The target was the PspA-associated domain-containing protein from Actinomycetota, possibly just one domain of it.

Target sequence: MIVRILTEGQFEIPDTLVERLNELDNAVLAALDSGEEQEFKVSLAALLGAVREAGTPVAADFLGASDATLPYADATVEETRALLKSDGLIPG

Starting minibinder: QSIYEYALKIYLEAEKLVKNPKLKAILEEIFNIFKKVYENLESIEDEKILEDLYEELVSLKKIAAQ

Co-folded model of the target and the binder:
Amino acid sequence: MIVRILTEGQFEIPDTLVERLNELDNAVLAALDSGEEQEFKVSLAALLGAVREAGTPVAADFLGASDATLPYADATVEETRALLKSDGLIPG
Amino acid sequence: QSIYEYALKIYLEAEKLVKNPKLKAILEEIFNIFKKVYENLESIEDEKILEDLYEELVSLKKIAAQ
């Protein structure tokens, strides 16, 4: 799975770790629904951290798209909602 | 209109909205990859890549509009 973090680039995520990313995505979605600002900041940081730690950076000249697009760490709730798809930020 | 013309329109609109230089660089990078794939379009797999890159441009425009 290819995940883009805006301002950082693309990361390749092993399929074995996608379930963990979906758990972290669910935490972000819950924070968006509750409107709890601190919960949102913590959950977004956890999702981005997991992608950075588990992912392998992809070369900038890679001829391929991302399966998911995540915002930068200091993104607002509104900016993050703009990236939502029907199954959240992470496919699954 | 071709998918290239749609992608160019989205890119130009997003470029006007993006203020963050790092985000602008990524926008340009995605559109440059789109152009390379489009210029060398040979297969159905390449068409799928173009569709996905187009959707990445749309996503960048959405976040820039916030």
């Amino acid at each position: 799975m290819i995940v883009r973090i805006l301002t950082e680039g693309q990361f390749e995520i092993p399929d074995t770790l996608v379930e963990r990313l979906n758990e972290l995505d669910n935490a972000v979605l819950a924070a968006l629904d509750s409107g709890e600002e601190q919960e949102f900041k913590v959950s977004l940081a956890a999702l981005l951290g997991a992608v950075r730690e588990a992912g392998t950076p992809v070369a900038a000249d890679f001829l391929g798209a991302s399966d998911a697009t995540l915002p930068y760490a200091d993104a607002t709730v509104e900016e993050t909602r703009a990236l939502l798809k029907s199954d959240g930020l992470i496919p699954g | 209109q071709s998918i290239y013309e749609y992608a160019l329109k989205i890119y130009l609109e997003a470029e006007k909205l993006v203020k963050n230089p790092k985000l602008k660089a990524i926008l340009e990078e995605i559109f440059n990859i789109f152009k390379k794939v489009y210029e060398n379009l040979e297969s159905i797999e390449d068409e799928k890549i173009l569709e996905d890159l187009y959707e990445e441009l749309v996503s960048l425009k959405k976040i820039a509009a916030q």

All structures and binding outcomes here were predicted in silico, and none was measured.

The first variant, p.Ile63Lys in the binder's third helix, reduced predicted binding relative to the starting design, which remained the reference. Ile63 had nestled against target Leu6, Tyr72, Glu79 and Leu83, whereas the lysine variant could not be placed reliably on the target. That largely nonpolar patch was probably a poor home for a charge, even with a glutamate at hand.

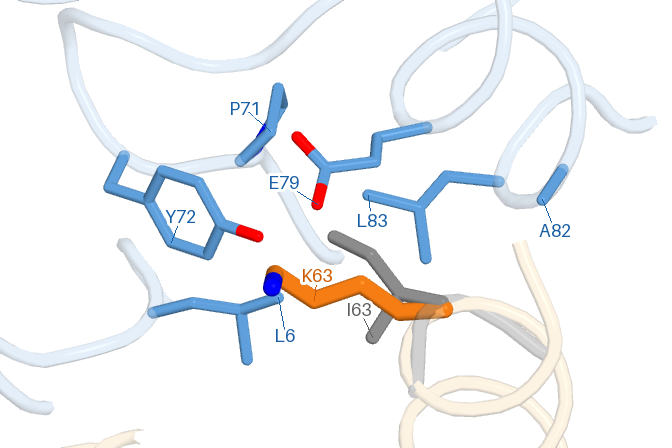
The p.Ile63Lys variant laid onto the reference pose near target Leu6, Tyr72, Glu79 and Leu83, with the old side chain gray, the new one orange and target residues blue. Here and below, any dashes link polar atoms that lie close in one sampled model; only those that persist from model to model count as bonds in the text.

On the same helix, p.Glu56Tyr gave a predicted loss. The glutamate had formed a salt bridge with target Arg4, rested against Ala65 and Ser66, and hydrogen-bonded to both the side chain and backbone of Ser66. With tyrosine, no dependable binding arrangement emerged, presumably because a bulky neutral ring could not stand in for that carboxylate.

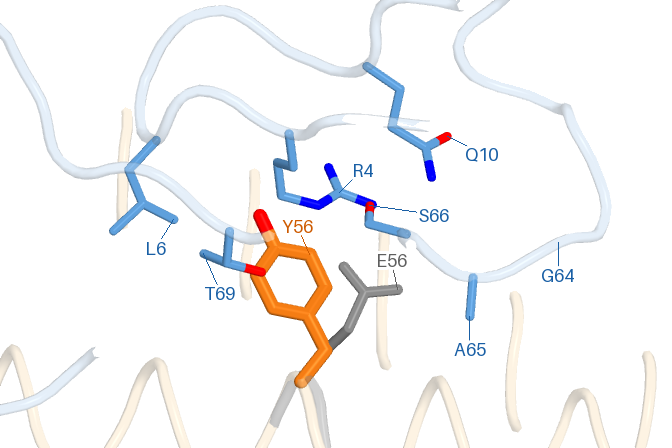
The p.Glu56Tyr variant overlaid on the reference pose, with target Arg4, Ala65 and Ser66.

With p.Ile33Lys, in the second helix, predicted binding improved, and this variant became the reference. Isoleucine had touched target Asp61 and Leu63. Lysine lay along Phe62 and Leu63 and hydrogen-bonded to Gln10 and the Phe62 backbone, which may have offset its closeness to the positive target Arg4. Elsewhere, binder Glu29 gained a salt bridge with target Arg4, and binder Leu23 and Lys62 reached target Tyr72 and Ala82, respectively. Binder Ile26 lost touch with target Thr7, as did binder Val37 with target Leu63.

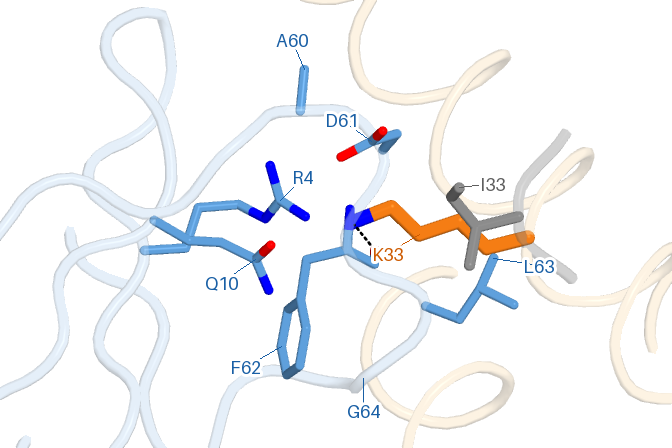
The p.Ile33Lys replacement among target Arg4, Gln10, Asp61, Phe62 and Leu63.

The third-helix replacement p.Leu53Ile reduced predicted binding. Both side chains sat against target Ala65, so the contacts did not explain the difference. Isoleucine branches closer to the backbone and may have suited the helix less well.

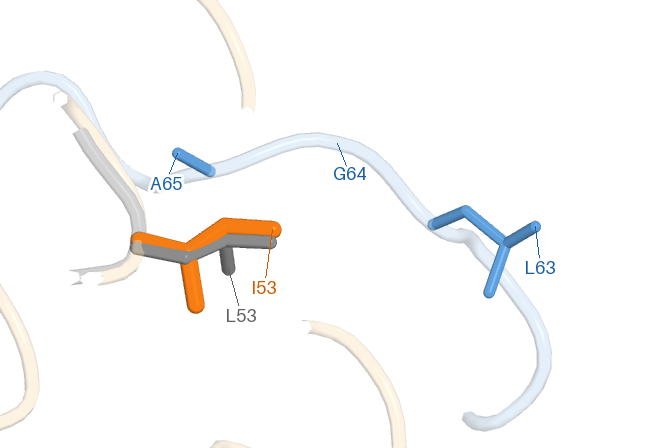
The p.Leu53Ile replacement beside target Leu63, Gly64 and Ala65.

At the binder's C-terminus, p.Gln66Gly brought a predicted loss. Glutamine had leaned on Glu78, Glu79 and Ala82 of a target helix, while glycine made no lasting contact. Removing the side chain likely left this end of the binder with less support.

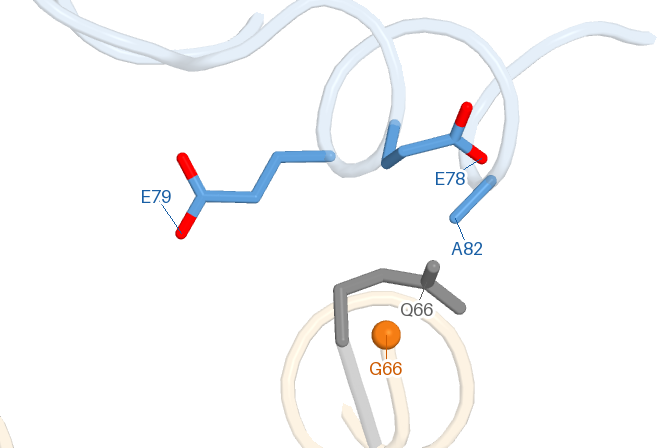
The p.Gln66Gly replacement opposite target Glu78, Glu79 and Ala82.

For p.Gln66His, predicted binding was also reduced. Histidine retained the contacts with target Glu78 and Ala82 but not Glu79, although binder Ile26 picked up target Leu6 and binder Val37 regained target Leu63. The flexible glutamine perhaps followed this surface better than a ring could.

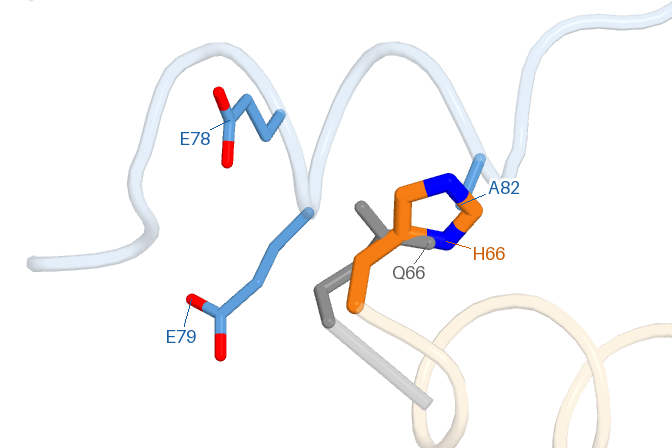
The p.Gln66His replacement with target Glu78, Glu79 and Ala82.

In the loop before the binder's second helix, p.Asn20Arg produced a predicted gain and was carried forward. Asparagine had only grazed target Thr7. Arginine lay against target Tyr72 and formed a salt bridge with Asp74, so its length and positive charge apparently put a nearly idle position to work.

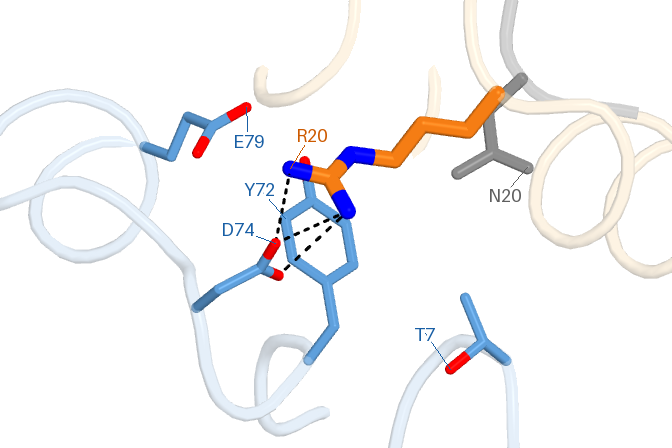
The p.Asn20Arg replacement near target Thr7, Tyr72 and Asp74.

Against this new reference, p.Glu56His caused a large predicted loss. The modelled complex was too uncertain for new contacts to be read. Histidine is mostly neutral and probably could not reproduce the glutamate's pairing with target Arg4 together with its hydrogen bonds to Ser66.

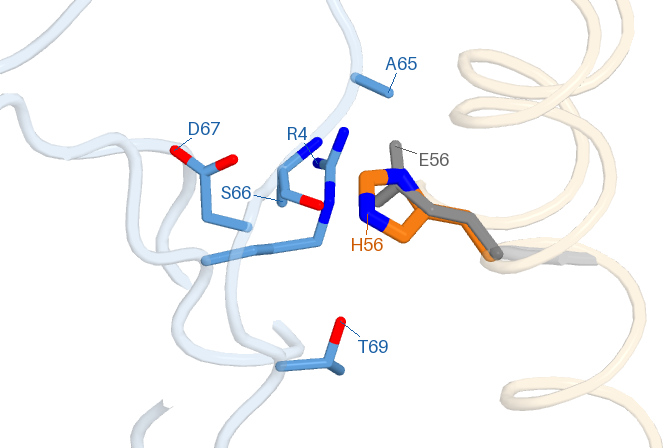
The p.Glu56His variant superimposed on the reference pose, with target Arg4, Ala65 and Ser66.

When p.Glu56Tyr was tried again, now alongside binder Arg20 and Lys33, predicted binding was sharply reduced. Once more the binder found no reliable placement. The improvements elsewhere seemingly could not compensate for removing the carboxylate that linked target Arg4 and Ser66.

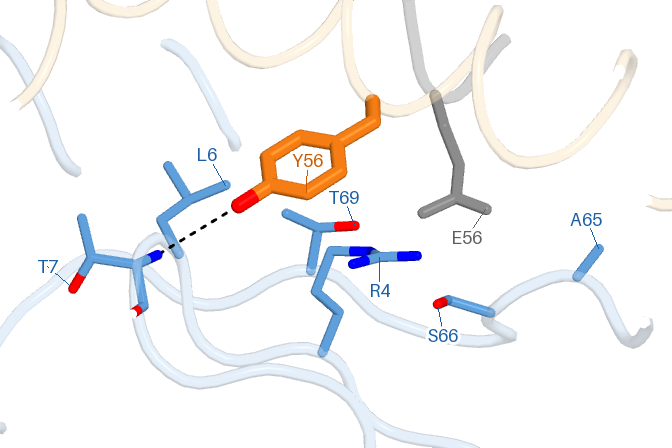
The p.Glu56Tyr replacement with target Arg4, Leu6, Ala65 and Ser66.

Near the end of the third helix, p.Lys62Ile led to a large predicted loss. Either residue touched target Ala82, but binder Leu23 lost its contact with target Tyr72. This hinted at a shift in how the binder sat, though the contacts hardly accounted for the size of the loss.

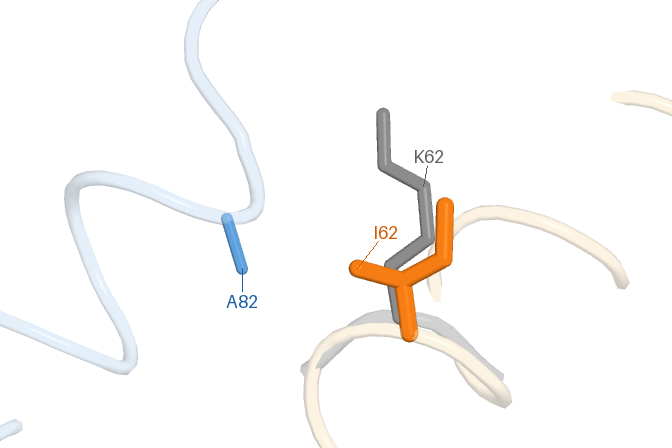
The p.Lys62Ile replacement next to target Ala82.

In the second helix, p.Ile26Thr greatly improved predicted binding and became part of the reference. Threonine kept the isoleucine's contact with target Arg4 and added a hydrogen bond to the backbone of target Thr7. Both residues are beta-branched, so the likely advantage was a similar, smaller shape with a hydroxyl to satisfy a polar backbone group.

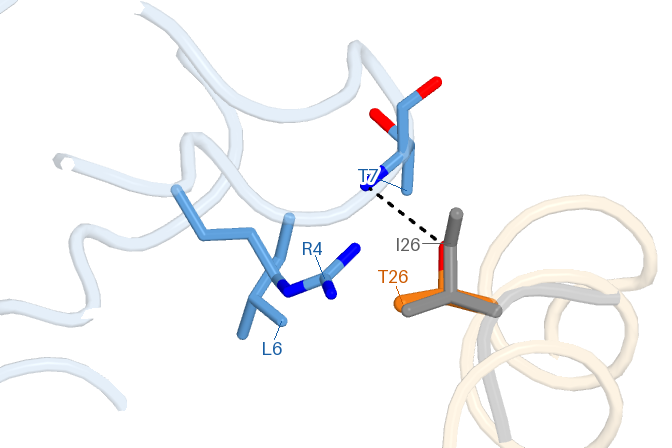
The p.Ile26Thr replacement beside target Arg4, Leu6 and Thr7.

On that background, p.Glu56Gly strongly reduced predicted binding. Glycine held none of the glutamate's contacts with target Arg4, Ala65 and Ser66, although binder Val37 touched target Leu63 again. Since removing the side chain hurt as well as installing rings, the missing carboxylate seemed a better common explanation than crowding alone.

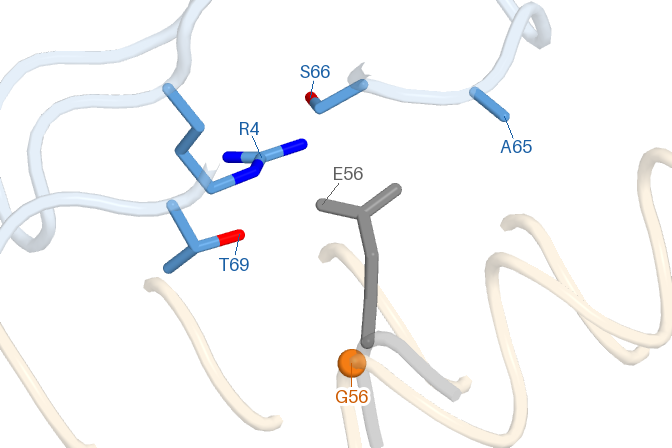
The p.Glu56Gly replacement facing target Arg4, Ala65, Ser66 and Thr69.

The reversion p.Lys33Ile left predicted binding essentially unchanged, and the reference kept its lysine. Isoleucine returned to target Asp61 and Leu63, giving up the hydrogen bonds to Gln10 and Phe62, and the bridge from binder Glu29 to target Arg4 disappeared. Lysine's earlier advantage thus appeared to depend on context, perhaps mattering less once binder Arg20 and Thr26 were present.

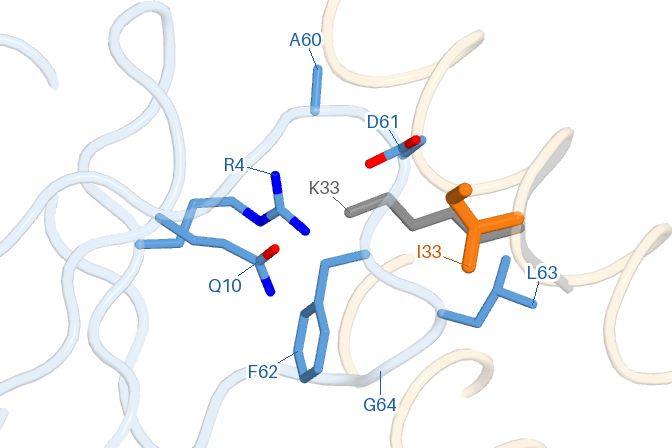
The p.Lys33Ile replacement among target Gln10, Asp61, Phe62 and Leu63.

With p.Lys33Met, there was likewise no clear predicted gain or loss, and it was not kept. Methionine rested on target Leu63 and Gly64, and the same hydrogen bonds and salt bridge were lost. Nonpolar contact and relief from repulsion near target Arg4 may have balanced those losses.

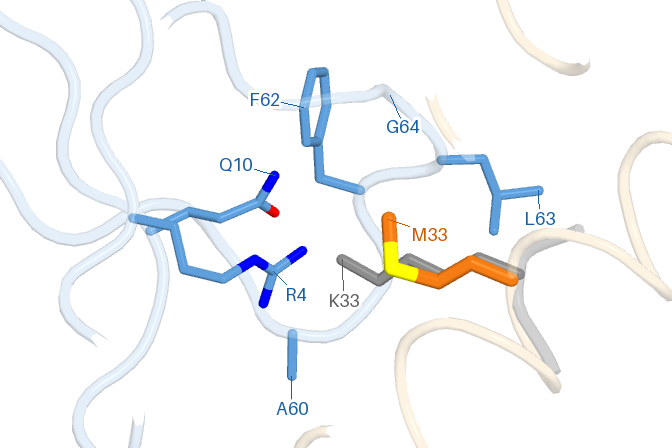
The p.Lys33Met replacement near target Arg4, Phe62, Leu63 and Gly64.

Back in the third helix, p.Lys62Arg left predicted binding about level, so the reference stood. Lysine by now only brushed target Ala82, while arginine settled against it and hydrogen-bonded to its backbone, to no evident benefit. Taken with the isoleucine result, this suggested that a long, positive, helix-friendly side chain mattered more than the contact itself.

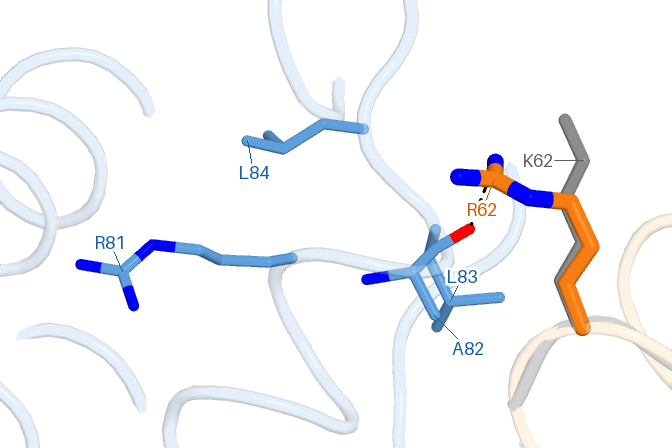
The p.Lys62Arg replacement alongside target Arg81, Ala82 and Leu83.

The second-helix replacement p.Glu29Asp made little difference to predicted binding and was not retained. Glutamate had bridged to target Arg4, whereas the shorter aspartate had no persistent target contact. That salt bridge therefore looked dispensable, in line with the two preceding replacements at binder position 33.

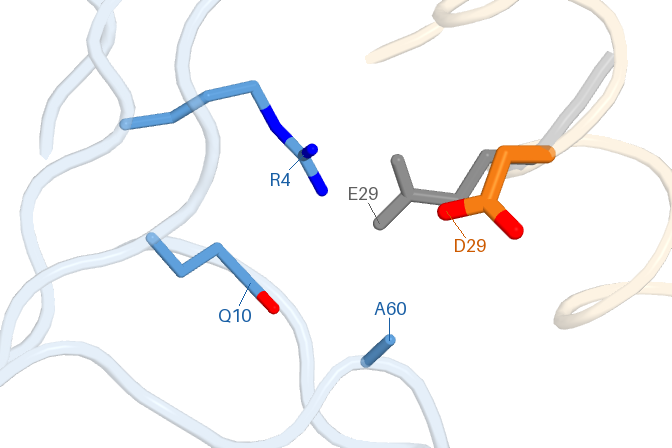
The p.Glu29Asp replacement with target Arg4, Gln10 and Ala60.

The best design overall was p.Asn20Arg/p.Ile26Thr/p.Ile33Lys, with a confidently modelled interface and a large predicted gain over the start.

Final sequence: QSIYEYALKIYLEAEKLVKRPKLKATLEEIFNKFKKVYENLESIEDEKILEDLYEELVSLKKIAAQ

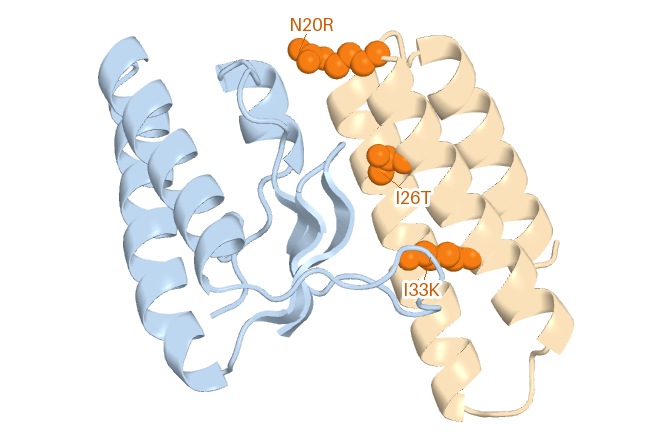
The whole final complex, with the target pale blue, the binder pale orange and binder Arg20, Thr26 and Lys33 as orange spheres.

For this target, the predictions favored well-placed polar side chains around a nonpolar contact patch. Binder position 56 called for glutamate to engage target Arg4 and Ser66, with tyrosine, histidine and glycine all reducing predicted binding. Position 26 did better with a small hydroxyl-bearing residue facing the target Thr7 backbone, and position 20 with a long cation reaching target Tyr72 and Asp74. Binder Ile63 suited the patch formed by target Leu6, Tyr72 and Leu83. Binder Leu23 and Leu60 also met that patch but were never varied.

The predictions further favored keeping leucine at binder position 53, glutamine at 66, and lysine or arginine at 62. There was more freedom at 33, where lysine, isoleucine and methionine fared alike in the final background, and at 29, where either acid served. The changes to avoid were removing the carboxylate at 56, putting a positive charge at 63, introducing isoleucine at 53 or 62, and swapping the terminal glutamine for glycine or histidine.